Researcher: The target is a DUF771 domain-containing protein from Carnobacteriaceae, possibly just one domain of it: MQTLDIQVQVPEDHVLIKRTELDELKNNDLTGKVWEMKDLSQATRRSADWLKEYILYPYRSDLEAFVKYPRGKGDRWKFGAKQMSRWLEDHLEEVM

The starting binder is an antibody Fv: VH: QVQLQQSGSEMARPGASVKLPCKASGDDFDSYGTHWVKQRHGHGPEWIGNIWINDEDTNYAEKFKNKVTLTVDRSSRTVYMHLSRLTSEDSAVYYCTRFEGKLNQHYWGQGTSLTVSS VL: DILMTQTPLSLPVSLGDQASISCRSSQNFKSKLLLIGFEWYLQRPGQSPKLLIYKVSNRASGVPDRFSGSGSGTDFTLKISRVEAEDLGIYYCFQSLGKPPTFGGGTKLEIK

Structure prediction before any mutation:
């Protein structure tokens, strides 16, 4: 079997990167972002009450690692956006 | 498991106010909302409102906004429904309820029968 | 508010009959996620309501398999394949999708 050594020029508007690096860049759009309740409501198209009733309190043991539950009057919800988005994708089909 | 304890009956005069307790037993009082339901004799149930224990967030059906106030005393694990300016139309059974969505379990108190009469 | 209209208002039966109760909502439950909050309750005299069916068709714990629920969109049905004495009482449909949550007006299942 013969091999051929060739040079291929990368177009000026393109770069060569590993697939794993591309995947990491795509995932970084949510990394480190913090959602509040309004962000979660917008992403799910559900009211805060619906989310509390069917997701946030029923699955508290799953979510506590990346969700800050309020600890008193006036305390606000905080969500790790990447982790919450992934959890929702994994669980919305199962809940339905 | 969760039990919701209510008083059995309450009596009041028109124009007065009353405070109906709902005491929760069991785990994790803070992880659930407490809902209230009114049922007049011979009628279907009506949702009144709810309170979320962690932050005391409350929601009311429009028809009850000026009649009902929900509060919580965490130390006694008791939610209170305050009814004001009582009339005979407030005579009903009042249930407190709690939903545990992961288990699809609904917990109902036995109800408090409120009688408003002169 | 979402209006839940039940028919019939009264359903007289003999024991062993099949029974069918309908509930129509004023709002269309267009997706599976919207159906998660649709439920059926039975209230016996002097008792609080008891959950029978959740998510349209799932029987609650301890509910016999003679109870079945179905429906989509605006129209929902509860069926009892063989009515027993313990099934007598008032049945309510319930939705928690809209705000406020609302119950149907009820259907009384009673002996002829």
């Amino acid at each position: 079997m013969q091999t051929l050594d060739i040079q291929v020029q990368v177009p000026e508007d393109h770069v060569l990167i590993k697939r794993t690096e591309l995947d990491e860049l795509k995932n970084n759009d949510l990394t480190g972002k913090v959602w509040e309740m309004k962000d979660l409501s917008q992403a799910t198209r559900r009211s805060a009450d619906w989310l509390k009733e069917y997701i946030l309190y029923p699955y508290r043991s799953d979510l506590e690692a990346f969700v800050k539950y309020p600890r008193g009057k006036g305390d606000r919800w905080k969500f790790g956006a990447k982790q919450m988005s992934r959890w929702l994708e994994d669980h919305l089909e199962e809940v339905m | 498991q969760v039990q919701l304890q209510q008083s059995g009956s309450e009596m009041a005069r028109p124009g007065a106010s009353v405070k109906l307790p709902c005491k929760a037993s069991g785990d994790d009082f803070d992880s659930y909302g407490t809902h209230w339901v009114k049922q007049r004799h011979g009628h279907g149930p009506e949702w009144i409102g709810n309170i979320w224990i962690n932050d005391e967030d409350t929601n009311y059906a429009e028809k009850f906004k000026n009649k009902v106030t929900l509060t919580v005393d965490r130390s006694s694990r008791t939610v209170y429904m305050h009814l004001s300016r009582l009339t005979s139309e407030d005579s009903a059974v009042y249930y407190c309820t709690r939903f545990e969505g992961k288990l699809n379990q609904h917990y109902w108190g036995q109800g408090t029968s409120l009688t408003v009469s002169s | 508010d979402i209006l839940m209209t039940q028919t019939p208002l009264s359903l007289p039966v003999s024991l062993g009959d099949q029974a069918s109760i309908s509930c129509r909502s004023s709002q269309n439950f267009k997706s599976k996620l919207l159906l998660i909050g649709f439920e059926w309750y039975l209230q016996r005299p002097g008792q609080s309501p008891k959950l029978l069916i959740y998510k349209v068709s799932n029987r609650a714990s301890g509910v016999p398999d003679r109870f079945s629920g179905s429906g989509s969109g605006t129209d929902f049905t509860l069926k009892i394949s063989r009515v027993e004495a313990e099934d007598l009482g008032i049945y309510y449909c319930f939705q928690s999708l809209g705000k406020p949550p609302t119950f149907g007006g009820g259907t009384k299942l009673e002996i002829k």

Where do they meet?

Modeller: The heavy chain (HC) covers the target's helical Asp49, Lys52 and Glu53 and loops around Tyr57 and Pro70. The light chain (LC) meets target Arg46, Trp50, Tyr54, Val95 and Met96. Numbering is sequential along each chain. Every structure and binding outcome here is computed, not measured.

Researcher: With the starting design as the baseline, what does HC Trp52Tyr/Phe99Ile/Lys102Gly do? Trp52 hydrogen-bonds to target Asp49 and lies against Lys52, Glu53 and Tyr57. Phe99 touches target Glu53 and Tyr54, and Lys102 rests on target Pro58 and Tyr59.

Modeller: The mutant is a poorer predicted binder, with no reliable placement on the target. All three side chains shrink, so lost packing is plausible, but their effects can't be separated.

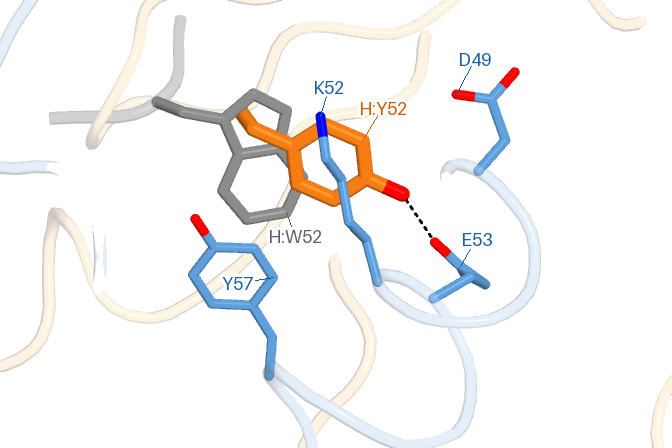
HC Trp52Tyr beside target Asp49, Lys52, Glu53 and Tyr57, with the old side chain gray, the new one orange and target residues blue. Dashes in these pictures mark polar contacts in a single prediction; some don't hold up in repeat predictions, and the text doesn't count them.

Researcher: And HC Lys102Trp/LC Lys32Val? The HC lysine lies along target Pro58 and Tyr59, the LC lysine against target Met96.

Modeller: That is predicted to be very harmful, and the binding geometry becomes uncertain. A rigid tryptophan may not fit where a flexible lysine does, though the valine or the loss of two positive charges could also matter.

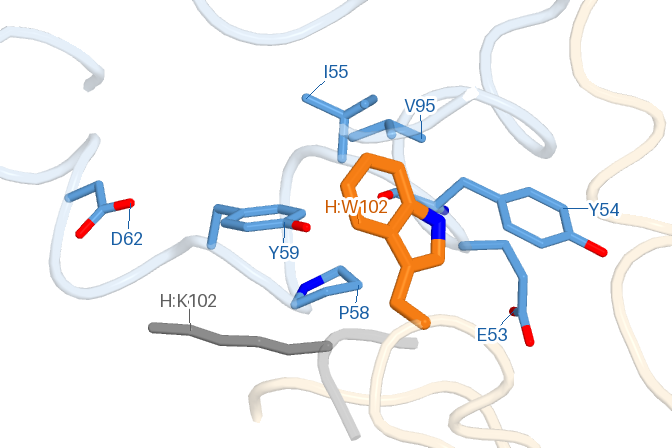
HC Lys102Trp, overlaid on the baseline pose, near target Tyr54, Pro58 and Tyr59.

Researcher: What about HC Ser31Asn/Gly101Ala? Ser31 only grazes target Tyr57 and Arg60, and Gly101 hardly reaches target Glu53 and Pro58.

Modeller: This is a better predicted binder and becomes the baseline. Asn31 packs against target Tyr57 and hydrogen-bonds to Arg60, while Ala101 meets target Tyr54 and Pro58. Both seem to fill spare room, although the LC loses contacts with target Val95.

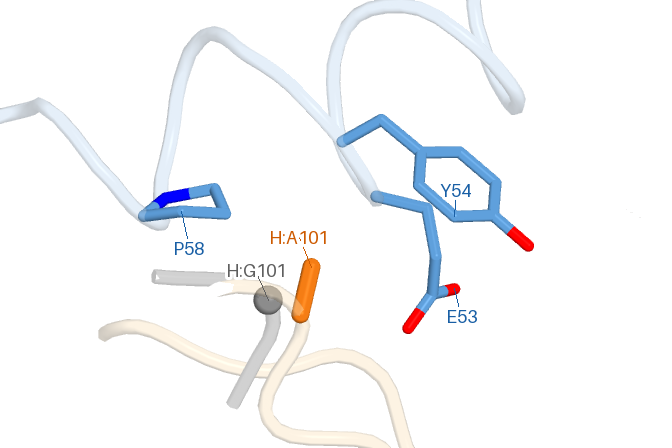
HC Gly101Ala with target Glu53, Tyr54 and Pro58.

Researcher: How does HC Asp30Asn/Lys102Ala fare? Asp30 brushes target Tyr57, and Lys102 spans target Pro58 and Tyr59.

Modeller: It is a much poorer predicted binder. Asn30 makes no lasting contact, and Ala102 reaches target Pro58 but not Tyr59. The Fv shifts, and LC Lys55 loses a hydrogen bond to the target's Met96 backbone. I suspect the shortened lysine, since it had more contact to lose.

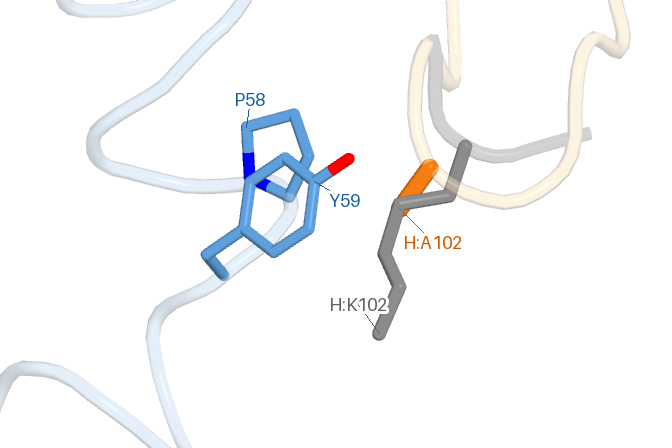
HC Lys102Ala with target Pro58 and Tyr59.

Researcher: Take HC Trp52Lys/LC Leu34Tyr/LC Gly37Phe. The tryptophan sits among target Asp49, Lys52, Glu53 and Tyr57. In this baseline the leucine has no stable contact, and the glycine skims target Tyr54.

Modeller: The combination is predicted to be strongly harmful, with no trustworthy complex to inspect. Lysine might suit the nearby acids, but it lacks tryptophan's broad face. The new LC rings could also crowd their loop.

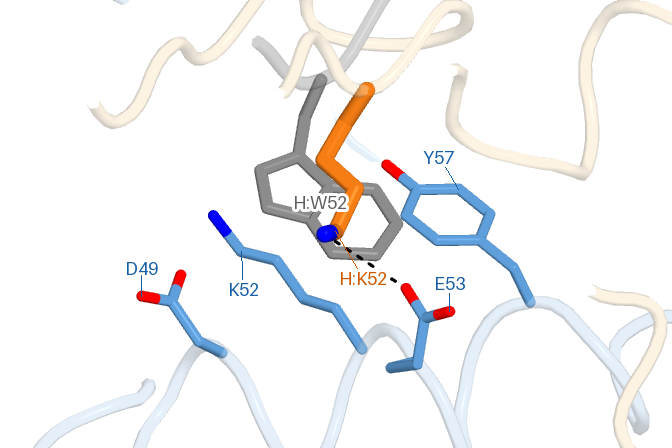
HC Trp52Lys with target Asp49, Lys52, Glu53 and Tyr57.

Researcher: What happens with HC Asp55Phe/LC Leu33Ile? The aspartate touches target Pro70, and the leucine nestles against target Arg46, Trp50 and Met96.

Modeller: Predicted binding is far poorer, and the Fv finds no convincing position. Phenylalanine may be too bulky beside the target's Pro70 loop, or isoleucine's earlier branching may spoil the leucine's fit.

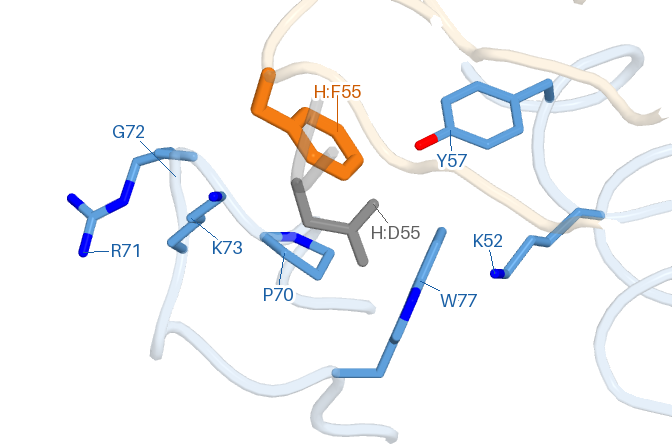
HC Asp55Phe near target Lys52, Tyr57, Pro70 and Trp77.

Researcher: And HC Trp52Ile/LC Ser31Trp/LC Leu34Ser? Of the old residues, only the tryptophan holds the target steadily, at Asp49, Lys52, Glu53 and Tyr57.

Modeller: This mutant is a much poorer predicted binder. Ile52 keeps only target Tyr57, LC Trp31 reaches target Arg45, and LC Ser34 grazes target Arg46. Other contacts form, but HC hydrogen bonds to target Asp49, Arg60 and Gly72 disappear. The large ring at HC 52 may brace the surrounding interface.

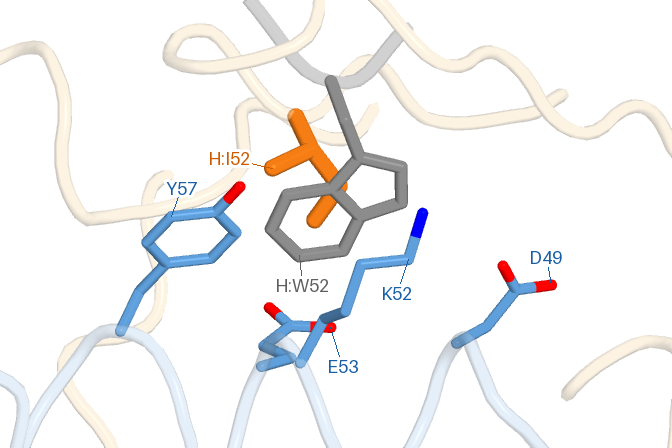
HC Trp52Ile with target Asp49, Lys52, Glu53 and Tyr57.

Researcher: What of HC Asn31Ala/Phe99Pro? Asn31 engages target Tyr57 and Arg60, and Phe99 leans on target Glu53 and Tyr54.

Modeller: The pair is predicted to be harmless, with no gain, so the baseline stays. Both new residues make only faint contact. However, HC Leu103 now packs against target Tyr54 and HC Asp55 forms a salt bridge with target Lys52, which may compensate.

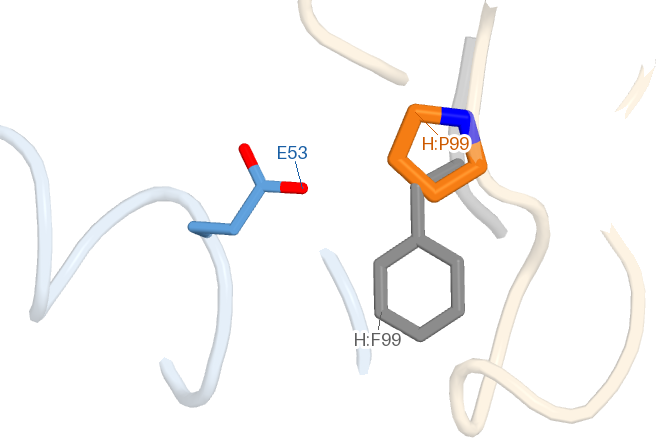
HC Phe99Pro near target Glu53, with the old binder overlaid on the new pose.

Researcher: How about HC Asp30Glu/Asn50Asp? Asp30 just reaches target Tyr57, and Asn50 hydrogen-bonds to target Asp49.

Modeller: It is predicted to be very harmful and yields no dependable pose. The likelier cause is Asp50, which would replace a hydrogen-bond donor with a negative charge facing the target's own aspartate.

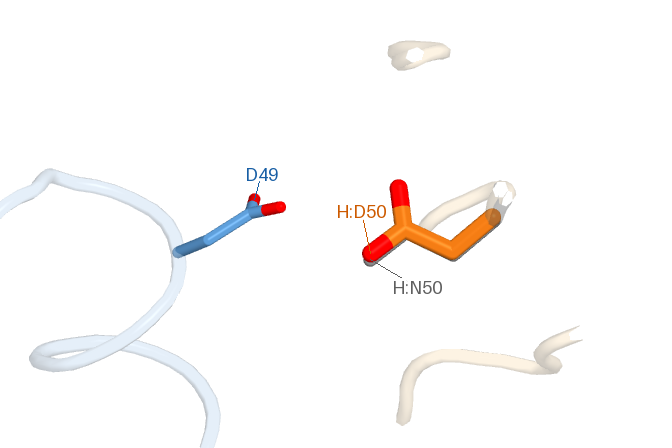
HC Asn50Asp, overlaid on the baseline pose, beside target Asp49.

Researcher: What does LC Ser96Asn do? The serine hydrogen-bonds to target Tyr54.

Modeller: Predicted binding is about the same, and the serine stays. Asn96 only brushes target Trp50 and Tyr54, while LC Lys55 regains a hydrogen bond to the target's Val95 backbone. The serine's bond appears dispensable.

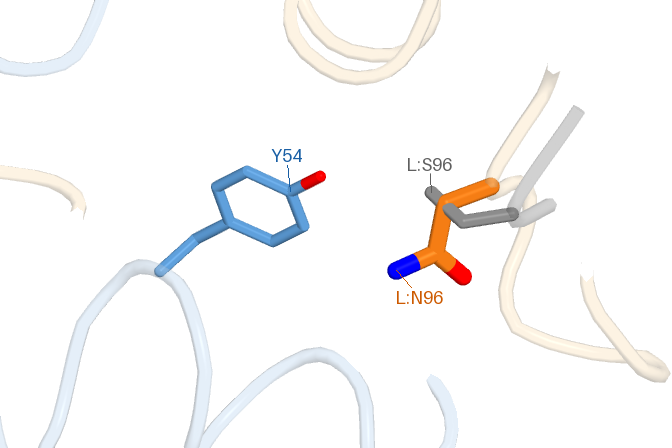
LC Ser96Asn with target Tyr54.

Researcher: And HC Asn54Ala? The asparagine lies against target Tyr57, and its backbone hydrogen-bonds to that of target Gly72.

Modeller: The mutation is predicted to be helpful and joins the baseline. Ala54 gives up the tyrosine contact but keeps the backbone bond. The contacts don't explain the gain, though a methyl group may be easier to bury here than a polar amide.

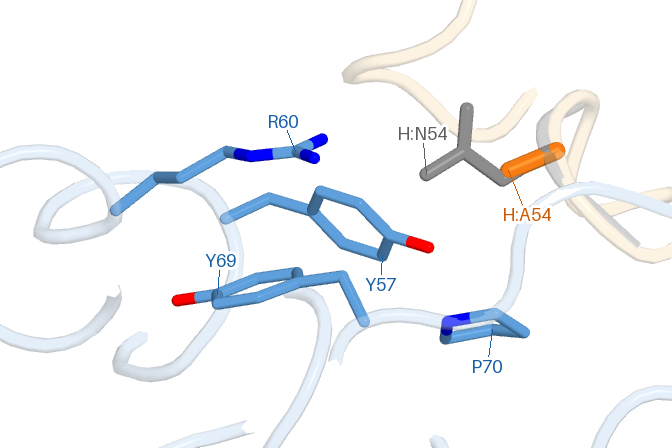
HC Asn54Ala with target Tyr57, Arg60, Tyr69 and Pro70.

Researcher: What about HC Asp57Asn? The aspartate forms a salt bridge with target Lys52 but also sits near target Asp49.

Modeller: It is predicted to be harmless but no better, so the baseline holds. Asn57 hydrogen-bonds to target Lys52. Losing the repulsion probably offsets losing the salt bridge.

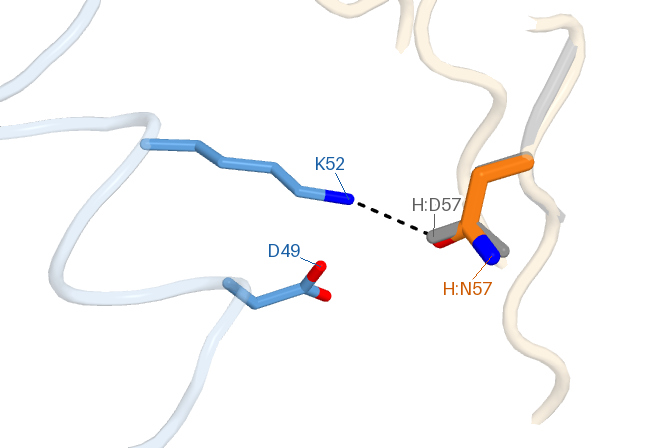
HC Asp57Asn with target Asp49 and Lys52.

Researcher: Suppose it comes with others, as HC Thr34Ile/HC Asp57Asn/LC Lys99Leu. The threonine has no regular target contact, the aspartate lies between target Asp49 and Lys52, and the lysine grazes target Asp49.

Modeller: That is a better predicted binder, and all three mutations enter the baseline. HC Asn57 again bonds to target Lys52, LC Leu99 packs against target Asp49, and LC Leu33 gains target Leu92. HC Ile34 stays out of contact. Since Asn57 alone was neutral, the gain presumably involves the leucine's packing, an indirect effect of the isoleucine, or both.

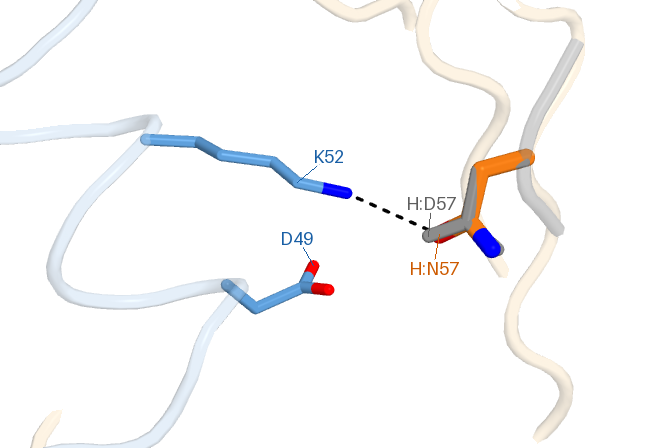
HC Asp57Asn in the triple mutant, with target Asp49 and Lys52.

Researcher: How does HC Asn31Ser/Lys102Gly fare? Asn31 contacts target Tyr57 and Arg60, and Lys102 covers target Pro58 and Tyr59.

Modeller: The result is a far poorer predicted binder. Ser31 keeps the hydrogen bond to target Arg60, but Gly102 merely skims target Tyr54, and neighbouring HC Ala101 loses target Pro58. An earlier mutant tolerated losing Asn31, which points to the missing lysine.

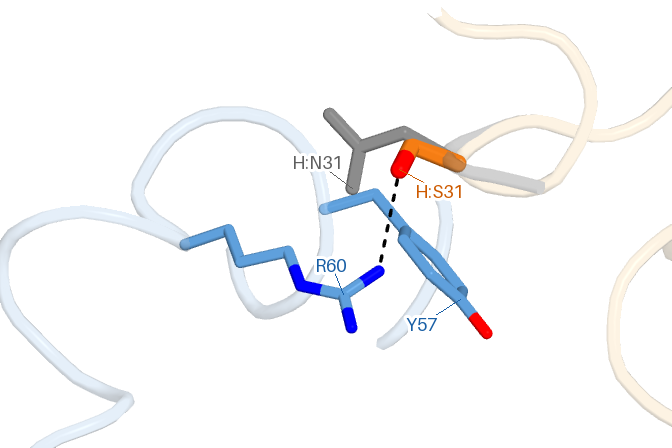
HC Asn31Ser with target Tyr57 and Arg60.

Researcher: And HC Asp55Trp/Ala101Met? Asp55 sits against target Pro70, and Ala101 against target Tyr54 and Pro58.

Modeller: Together they are predicted to be severely harmful, leaving the pose unresolved. Both add bulk, but this again pairs an aromatic at HC 55 with a large drop, so crowding there is my guess.

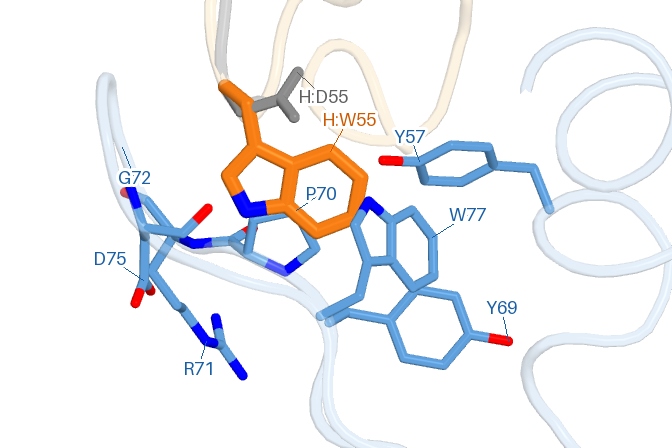
HC Asp55Trp, overlaid on the baseline pose, near target Tyr57, Pro70 and Trp77.

Researcher: What does HC Ala101Arg do, in place of that methyl touching target Tyr54 and Pro58?

Modeller: It is predicted to be harmless, without improving on the baseline. Arg101 forms a salt bridge with target Glu53 and hydrogen-bonds to Tyr54, but contacts from HC Phe99, LC Leu33 and LC Lys55 are lost. The position evidently accepts a long side chain, with gains and losses apparently cancelling.

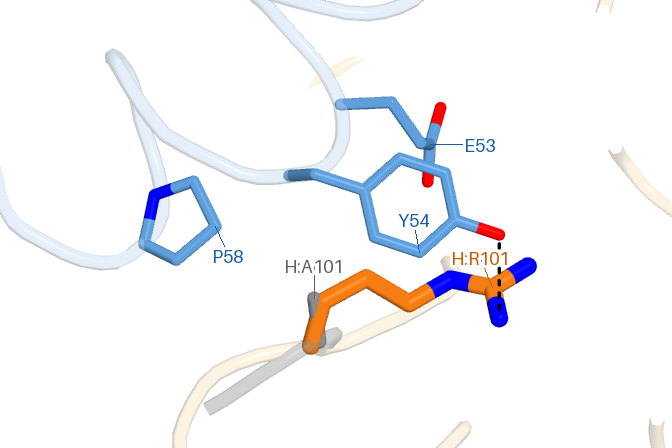
HC Ala101Arg with target Glu53, Tyr54 and Pro58.

Researcher: Which design is best overall?

Modeller: The one carrying HC Ser31Asn/Thr34Ile/Asn54Ala/Asp57Asn/Gly101Ala and LC Lys99Leu. It is a far better predicted binder than the start, with a confidently modelled interface: VH: QVQLQQSGSEMARPGASVKLPCKASGDDFDNYGIHWVKQRHGHGPEWIGNIWIADENTNYAEKFKNKVTLTVDRSSRTVYMHLSRLTSEDSAVYYCTRFEAKLNQHYWGQGTSLTVSS VL: DILMTQTPLSLPVSLGDQASISCRSSQNFKSKLLLIGFEWYLQRPGQSPKLLIYKVSNRASGVPDRFSGSGSGTDFTLKISRVEAEDLGIYYCFQSLGLPPTFGGGTKLEIK

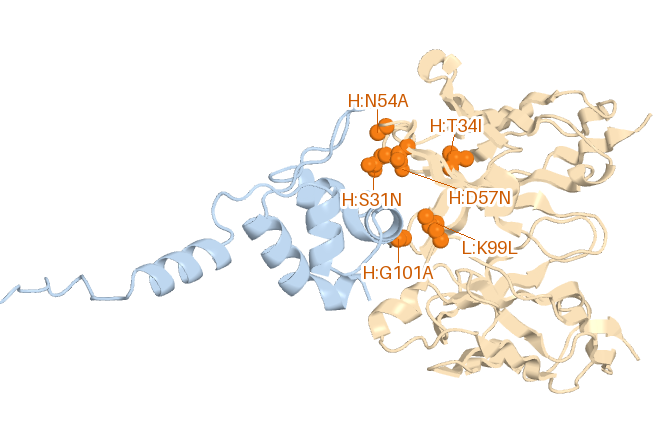
The final complex, with the target pale blue, the binder pale orange and side chains that differ from the start as orange spheres.

Researcher: So what does this target want from a binder?

Modeller: The predictions favor a broad tryptophan at HC 52 against the target's Asp49 to Glu53 stretch, and a long, flexible lysine at HC 102 across target Pro58 and Tyr59. Every mutant replacing either is a poorer predicted binder, though neither was changed alone. Around them, the preferred design has neutral hydrogen-bonding groups at HC 35, 50, 57 and 59 for the target's Asp49, Lys52 and Glu53, and aliphatic LC Leu33 and Ile36 against target Trp50 and Met96.

The predictions also favor alanine at HC 54, whose backbone bonds to target Gly72, and, as parts of combinations, modest added packing at HC 31, HC 101 and LC 99. They argue against an acid at HC 50, aromatics at HC 55, and assuming that an extra salt bridge will improve the whole interface.